# Reshaping a minibinder for Oxidation resistance protein 1

The target is Oxidation resistance protein 1 from Hamiltosporidium.

Target sequence: MNFLRRFFKRRWNRNSDKNQAEEKIMEFQLLYNKAVYMNTILTDELITGIQDSLEQRYQMVESWDLVYSTYENGFSLKTLLACLSNKKPPYIFVCQDVNKNIFGAFFATKIEIKNSAFGKLNSFLFKFSESHSTESMENKNCTEQISANCESKVSIYRASGENTYFCLCTIDYLAFGCSDGHFGLLFNSDILSGESYPVTTFYNECLSSKQKFFIERLEVWSVDV

Starting binder: MKELKKMAERIYKKLKRKGSKVIITIKGIVFRLENDYLFFEYKGKRYVLYFNEETGEFELIEL

Here is the predicted structure of the unmutated complex.
Amino acid sequence: MNFLRRFFKRRWNRNSDKNQAEEKIMEFQLLYNKAVYMNTILTDELITGIQDSLEQRYQMVESWDLVYSTYENGFSLKTLLACLSNKKPPYIFVCQDVNKNIFGAFFATKIEIKNSAFGKLNSFLFKFSESHSTESMENKNCTEQISANCESKVSIYRASGENTYFCLCTIDYLAFGCSDGHFGLLFNSDILSGESYPVTTFYNECLSSKQKFFIERLEVWSVDV
Amino acid sequence: MKELKKMAERIYKKLKRKGSKVIITIKGIVFRLENDYLFFEYKGKRYVLYFNEETGEFELIEL
Repeated sequence: MNFLRRFFKRRWNRNSDKNQAEEKIMEFQLLYNKAVYMNTILTDELITGIQDSLEQRYQMVESWDLVYSTYENGFSLKTLLACLSNKKPPYIFVCQDVNKNIFGAFFATKIEIKNSAFGKLNSFLFKFSESHSTESMENKNCTEQISANCESKVSIYRASGENTYFCLCTIDYLAFGCSDGHFGLLFNSDILSGESYPVTTFYNECLSSKQKFFIERLEVWSVDV
Repeated sequence: MKELKKMAERIYKKLKRKGSKVIITIKGIVFRLENDYLFFEYKGKRYVLYFNEETGEFELIEL
């Protein structure tokens, strides 16, 4: 909008008003694309996929509030934990690595540095995958809502009950899930790199394209009930 | 339409109280408030709602 205000200083006639309206629409199209696709990694498809997987009480949630972003707050686990201290769980962690893989975790317990694992069975890991199905297009007029279930783009890895290592948080890292010396999803203290291995906590796959990844962007959202 | 605009205005005012970067879902529609603009997609069409301080009214723009 600031860009458009500089151009609206001039006096105008009827043709000028038409041109300003057309310029305004094009500027809104740019702002829309920035807000939805460029300024966040939390896409509509990811939101709906995660929300469909939440417990009913969180599905009635009115808003998701941004708590931490590497873009806004810098790359630091210390800063991330400070941001979380001001906001109540549950939290949704969304990570994009340098290879554009998108993945994360849902965690419904306050996160603090502790000497032992913590969390609840309602924790899960997720990854976004590009899964496209066009068969529902052919039935759209008759069964459009039924066919939508075939197009899930979010894989959910729920707590298995095999162990209780839902979260481990130290000065050196924040991790979700642990078995056999490996972590389901780990962020290093510099928030520049992380790891993902299959673990029995969530029976997850590797969430990235490789077990070790570099972070392009990390966002943490709180679900405000 | 006018019904859609009224709904979007109510959502805008609710989210504005919460902060400047907030997301809400209602009936499968994702609303995003960012920098005093409410963005959403409804029935395959994109919209922006904003408060025009010069006119004192909300404007709903189909993109």

All structures and effects on binding described here come from computer prediction, and none has been measured.

## The binder's sheet and its edge

The opening variant, Val30Ile/Tyr50Phe/Leu63Phe, leaves predicted affinity about level with the starting design. Ile30, in the binder's second strand, still rests against target Asp44 and Ile47, and the terminal Phe63 covers target Phe28, Gln29 and Tyr32 as leucine did. Phe50 keeps its contact with target Phe28 but, lacking a hydroxyl, drops the hydrogen bond to target Lys24. These swaps preserve hydrophobic character and seem tolerated together, but the starting design remains the current lead.

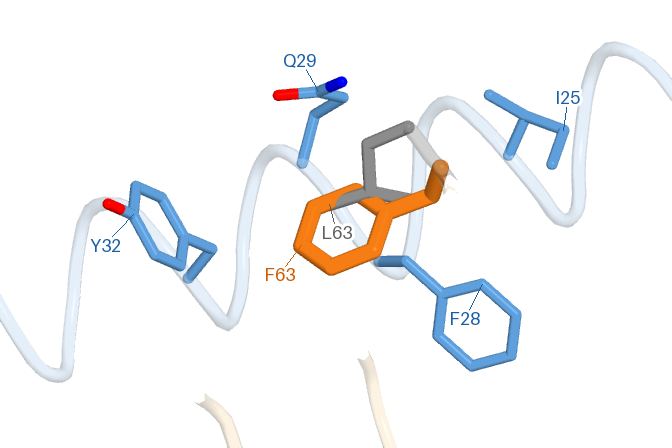
Leu63Phe beside target Phe28, Gln29 and Tyr32, with the old side chain gray, the new one orange and target residues blue. In every panel, a dashed line is a polar contact in that particular model; some don't hold up in repeat predictions, and the text doesn't count them.

Ile24Leu/Thr25Glu is expected to reduce affinity sharply. In the binder's first strand, Ile24 lies against target Glu62 and Ser63, and Thr25 hydrogen-bonds to target Gln51. The variant cannot be placed reliably on the target. Both swaps remove beta-branched residues, which favor strands, and one adds a negative charge near an acidic surface, so either could be responsible.

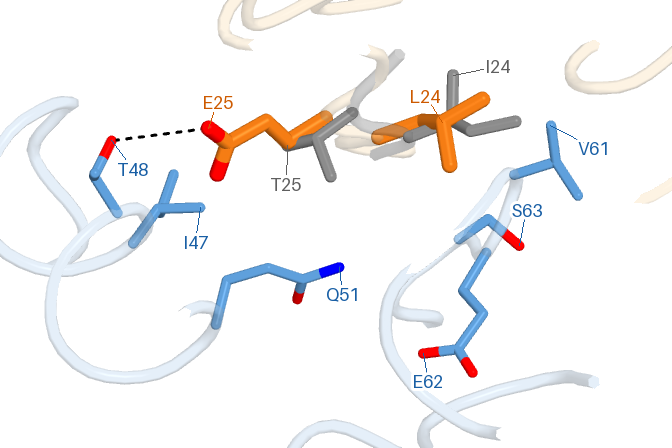
Ile24Leu and Thr25Glu with target Ile47, Gln51, Glu62 and Ser63.

Ile23Ser/Tyr37Lys comes out behind in the prediction. Ile23 sits against target Ile47 and Trp221 and pairs its backbone with target Trp64. In the variant the binder shifts: Ser23 pairs with target Leu66 instead, and Thr25 takes over at target Trp64. Lys37, in the third strand, still touches target Phe28 and Leu31. Trading two bulky side chains for more polar ones plausibly weakens the packing.

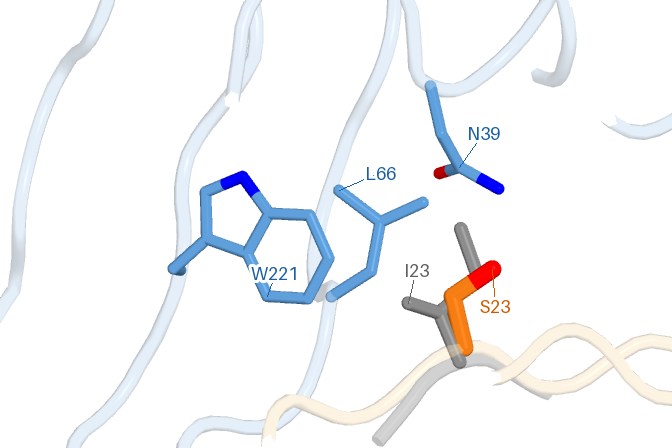
Ile23Ser near target Leu66 and Trp221, with the old binder overlaid on the new pose.

With Lys21Arg/Arg32Met/Leu63Met, the model predicts a large loss and finds no dependable binding arrangement. In the current lead, loop residue Lys21 forms a salt bridge with target Glu72. Arg32, in the second strand, forms another with target Asp44 and hydrogen-bonds to the backbone of target Leu42. Methionine can do neither, which makes Arg32Met the likeliest cause, as the other swaps keep their charge or hydrophobicity.

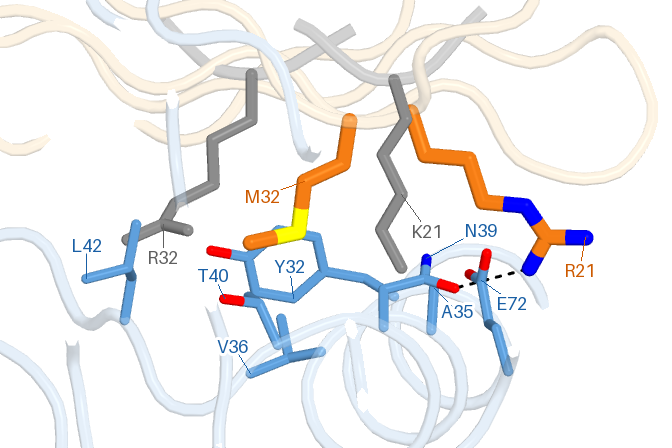
Lys21Arg and Arg32Met with target Val36, Leu42 and Glu72.

Phe31Leu/Arg46Lys outperforms the starting design in silico and becomes the current lead. Position 31, in the second strand, has no stable contact with the target before or after. In the fourth strand, Lys46 keeps arginine's packing against target Tyr32 but gives up its hydrogen bonds to target Asn33 and Tyr37. These contacts do not explain the gain; a change in how the binder's sheet settles is one possibility.

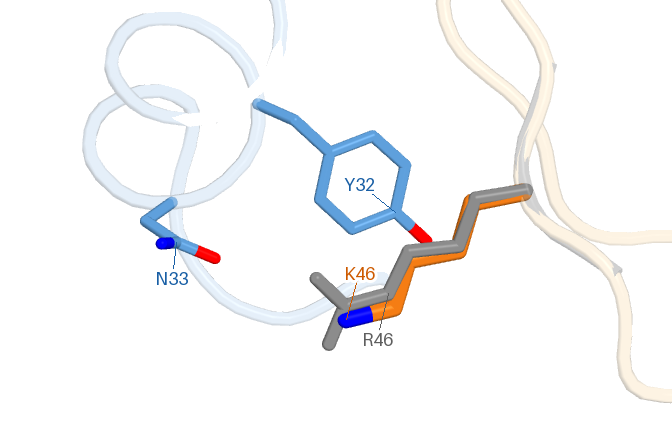
Arg46Lys beside target Tyr32 and Asn33, with the old binder overlaid on the new pose.

## The helix and loop near target Glu62 and Asp65

Lys6Glu/Ser20Leu makes no clear difference in the prediction. Position 6, in the binder's helix, stays off the interface. In the following loop, Ser20 hydrogen-bonds to target Asp65, whereas Leu20 leans on that residue and on target Lys87. Binder Lys14 also gains a salt bridge to target Asp65. The new contacts may simply offset the lost bond, and neither swap is kept.

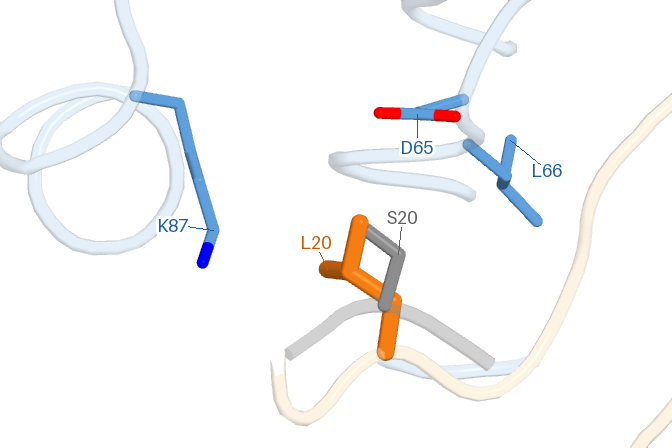
Ser20Leu next to target Asp65, Leu66 and Lys87.

Lys18Ile/Ile23Ala is expected to enhance affinity greatly, and both swaps are carried forward. At the end of the helix, Lys18 had a salt bridge to target Asp65 and a hydrogen bond to the backbone of target Asp224; isoleucine only rests against that Asp65. Ile23, which had come to lie on target Ser63, gives way to an alanine that just grazes target residues 63 to 65 and Trp221.

Meanwhile binder Ile11 gains contact with target Ser63, Lys14 with the backbone of target Asp224, and Ile26 with target Ile47. Removing bulk at position 23 may let the helix and strand seat more closely, although the two swaps are not separated here.

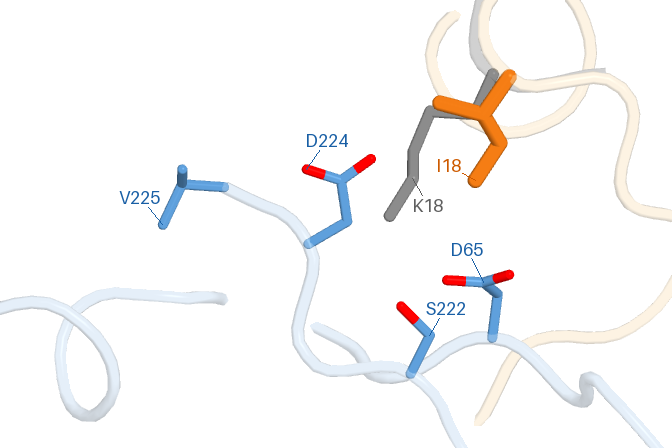
Lys18Ile with target Asp65, Asp224 and Val225.

Arg10Glu/Leu63Phe falls far behind the current lead in the prediction. Arg10, in the helix, forms a salt bridge with target Glu62, and glutamate puts two negative charges together instead. The binder shifts, and its Ile26 loses contact with target Trp64. Phe63 keeps leucine's partners and was part of a neutral variant earlier, so the charge reversal is the more probable cause.

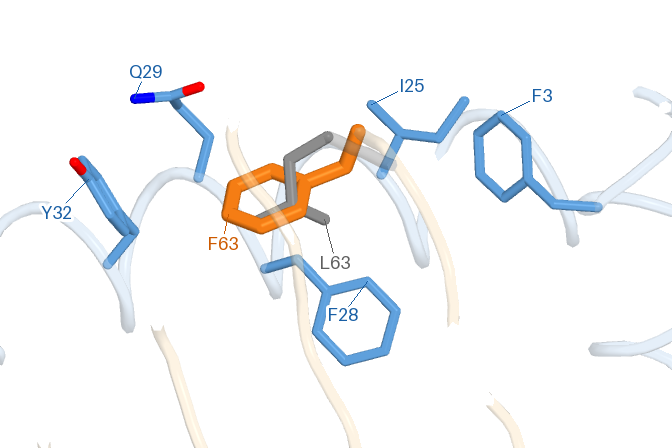
Leu63Phe with target Ile25, Phe28, Gln29 and Tyr32.

## The face against target Phe28 and Tyr32

Glu34Asp/Glu59Arg/Leu63Tyr is much less likely to bind, by the model, which gives it no trustworthy position. Glu34, in the second strand, touches target Ala35, and the shorter aspartate may not reach as far. Tyrosine adds bulk and a hydroxyl where Leu63 meets target Phe28 and Tyr32. Glu59, in the fifth strand, has no lasting target contact. The contacts single out none of these swaps.

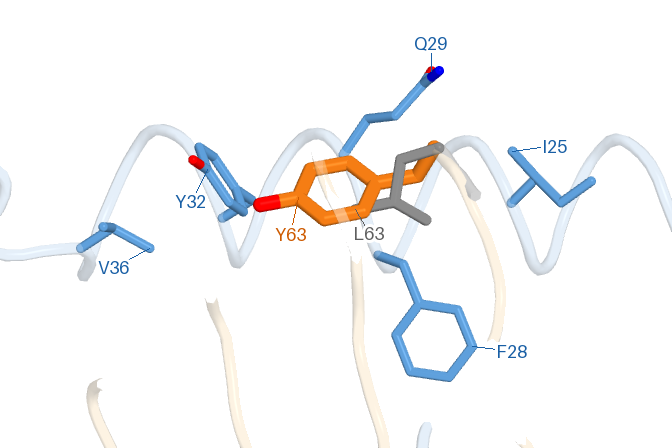
Leu63Tyr overlaid on the earlier pose, near target Phe28, Gln29 and Tyr32.

Arg10Gln/Arg32Glu/Phe39Lys brings a steep predicted loss, with no credible complex. Glutamine cannot form Arg10's salt bridge to target Glu62. Arg32 pairs with target Glu72 in the current lead, so glutamate would turn attraction into repulsion. Lysine puts a charge where Phe39, in the third strand, lies on target Leu31 and Tyr32. Any of the three could be costly.

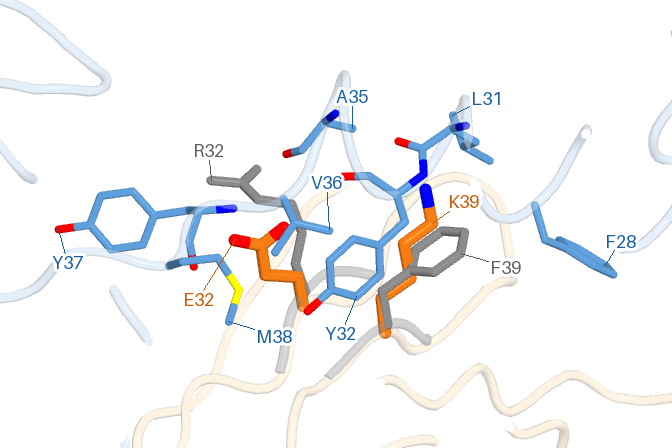
Arg32Glu and Phe39Lys overlaid on the earlier pose, near target Leu31, Tyr32 and Ala35.

Phe39Ser/Val48Phe/Leu63Gln also underperforms badly in silico and cannot be positioned with confidence. All three binder positions meet the target helix carrying Phe28, Leu31 and Tyr32. Serine removes an aromatic ring, glutamine makes the terminal contact polar, and phenylalanine may crowd the space that Val48, in the fourth strand, fills against target Phe28. This patch appears to need hydrophobic side chains of matching size.

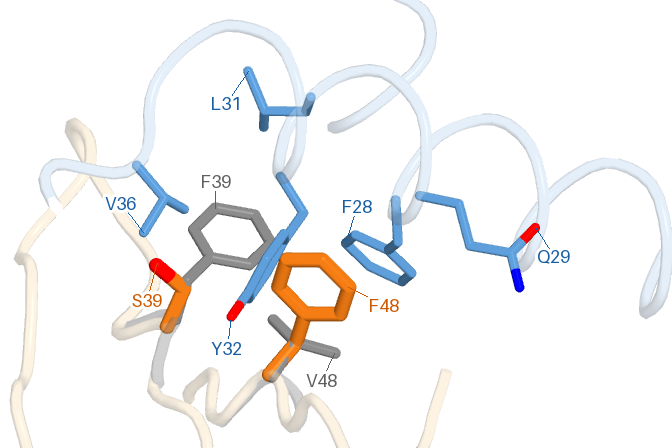
Phe39Ser and Val48Phe overlaid on the earlier pose, near target Phe28, Leu31 and Tyr32.

## The helix and first strand along target residues 62 to 67

For Lys14Leu/Val48Ile/Glu54Asp, predicted affinity drops heavily and the placement is uncertain. Lys14 reaches from the helix to hydrogen-bond with the backbones of target Ser63 and Asp224, which a leucine side chain cannot do. That seems the main cost, though Ile48 also adds bulk against target Phe28. Loop residue Glu54 has no regular partner on the target.

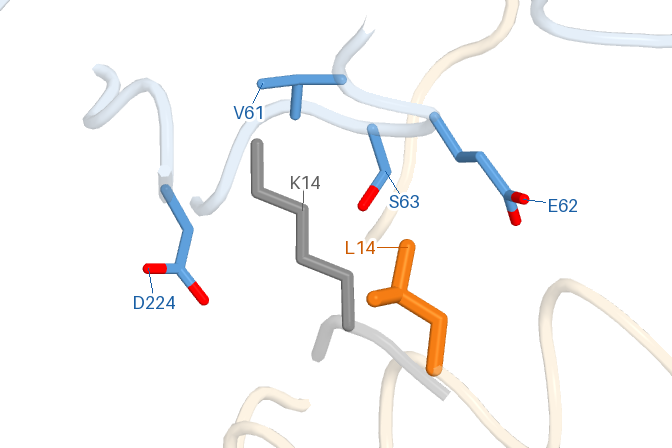
Lys14Leu with target Glu62, Ser63 and Asp224.

Ser20Lys/Tyr47Val comes out far behind in the prediction, without a settled pose. Lysine replaces the serine bonded to target Asp65; it might pair with that acid, but it could also be repelled by target Lys87. Tyr47, in the fourth strand, only brushes target Tyr32, so any cost of shrinking it may lie within the binder's own fold.

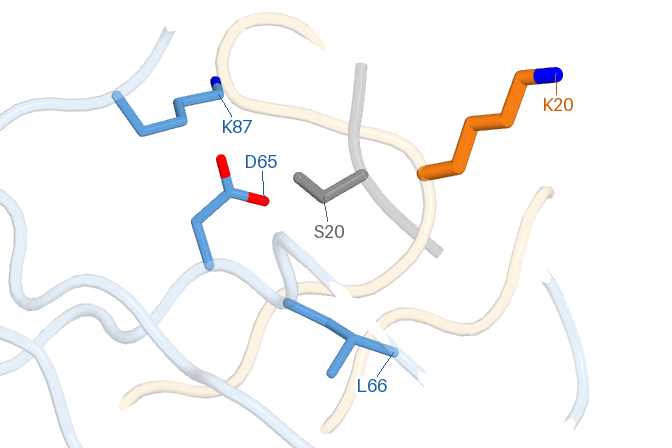
Ser20Lys near target Asp65, Leu66 and Lys87.

The model rates Val22Ala/Val48Met/Glu59Lys much less likely to bind and cannot dock it convincingly. Val22, in the first strand, pairs its backbone with target Leu66 and nestles against that residue and target Trp221. Alanine would offer less surface and is a poorer strand former. Methionine also lengthens the side chain facing target Phe28, while Lys59 reverses a charge off the interface, so the cause remains open.

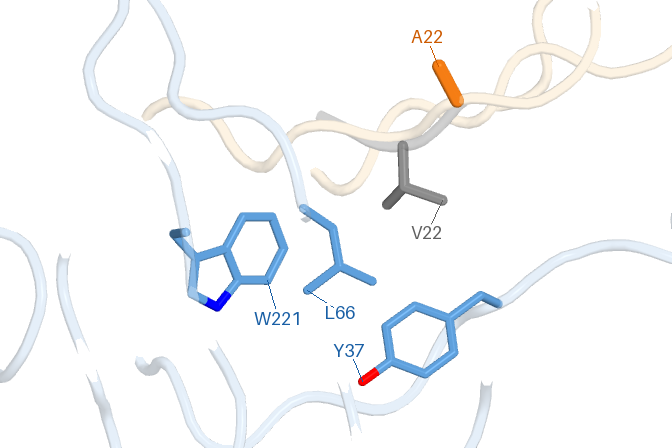
Val22Ala overlaid on the earlier pose, with target Leu66 and Trp221.

Ala23Ser/Ile26Phe/Tyr37Lys is a large predicted loss, with no reliable complex to inspect. Ile26, just beyond the first strand, fits against target Ile47, Gln51 and Trp64 and makes a backbone hydrogen bond to target Glu62. A rigid ring may not fit there. Lys37 removes an aromatic contact with target Phe28, and Ser23 adds polarity beside the target's strand. These two also appeared together in an earlier losing variant, so Phe26 need not be the cause.

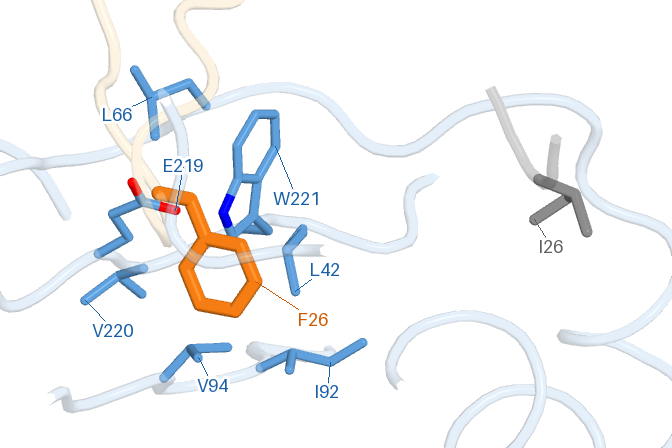
Ile26Phe overlaid on the earlier pose, near target Leu42, Leu66 and Trp221.

Arg10Leu/Ile24Glu/Glu54Tyr is expected to reduce affinity severely. Leu10 scarcely reaches target Glu62, so the salt bridge is gone. In the current lead, Ile24 sits among target Leu42, Ile47, Trp64 and Trp221. Glu24 keeps the backbone pairing with target Trp64 and gains a hydrogen bond to target Thr40, but that probably does not repay placing a charge among hydrophobic side chains. Tyr54 stays clear of the target.

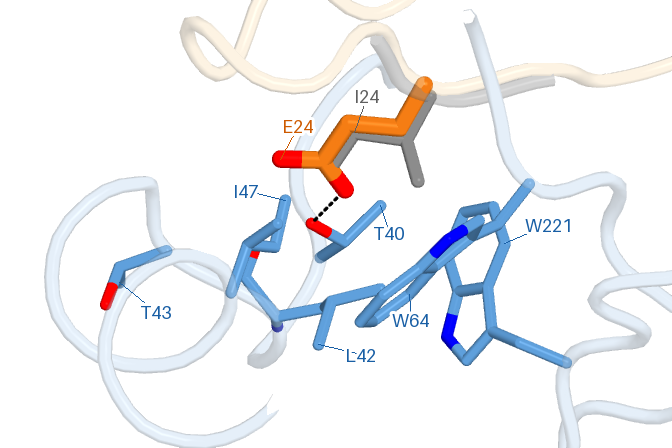
Ile24Glu among target Thr40, Leu42, Ile47, Trp64 and Trp221.

Ala23Lys/Ile61Leu trails the current lead by a wide margin in silico, and its pose is unresolved. Ile61, in the fifth strand, has no consistent target contact in this lead, which points toward position 23. A long, charged lysine may obstruct the close approach to the target's strand that alanine allows.

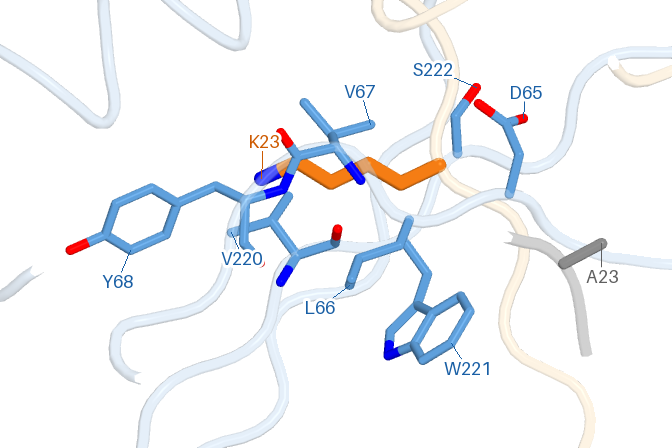
Ala23Lys overlaid on the earlier pose, near target Asp65, Leu66 and Trp221.

Ile18Lys/Ser20Leu/Phe58Tyr comes out ahead in the prediction and becomes the current lead. The restored Lys18 forms salt bridges with target Asp65 and Asp224 and hydrogen-bonds to the latter's backbone, suiting this acidic patch. Leu20 exchanges serine's hydrogen bond for packing against target Asp65, Val67 and Lys87. Binder Lys14 also gains a salt bridge to target Asp65, while Tyr58, in the fifth strand, stays off the interface.

No swap can be credited alone. Still, the return of lysine suggests that the earlier gain from Lys18Ile/Ile23Ala owed more to the alanine.

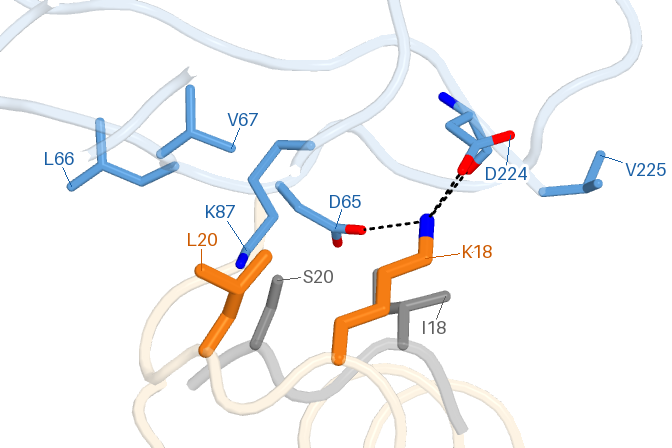
Ile18Lys and Ser20Leu with target Asp65, Val67, Lys87 and Asp224.

## The interface as a whole

That variant is the best design overall. It differs from the start by Ser20Leu/Ile23Ala/Phe31Leu/Arg46Lys/Phe58Tyr, has a confidently modelled interface, and is predicted to bind far better.

Final binder: MKELKKMAERIYKKLKRKGLKVAITIKGIVLRLENDYLFFEYKGKKYVLYFNEETGEYELIEL

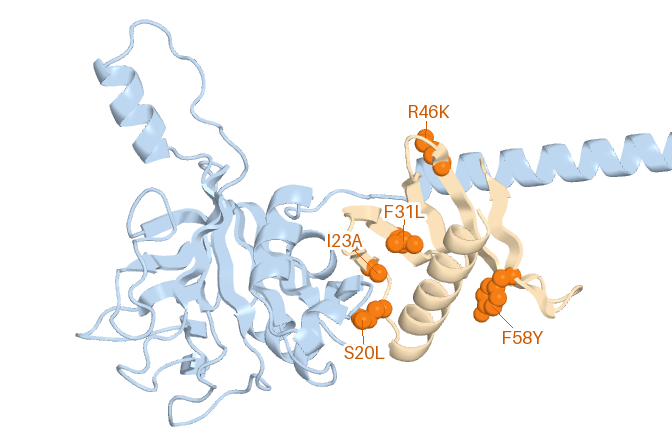
The final complex, with the target pale blue, the binder pale orange and side chains that differ from the start as orange spheres.

The predictions favor a binder that pairs with the target's strand, with backbone bonds from Val22, Ile24 and Ile26 to target Leu66, Trp64 and Glu62. They favor branched hydrophobic side chains at these binder positions, alanine at 23, and leucine at 20 in the adjoining loop.

The target's acidic residues are best met by positive charges: binder Arg10 for target Glu62, Lys14 and Lys18 around target Asp65 and Asp224, and Arg32 for target Glu72. On the target helix bearing Phe28, Leu31 and Tyr32, the model prefers aromatic and hydrophobic cover from binder Tyr37, Phe39, Val48, Tyr50, Ile61 and Leu63, with Lys46 alongside.

Because swaps came in groups, the warnings are inferences. The predictions disfavor removing the positive charge at binder positions 10, 14 or 32, placing a charge at 23 or 24, shrinking Val22, enlarging Ile26 or Val48, and replacing the rings at 37 and 39 with polar side chains.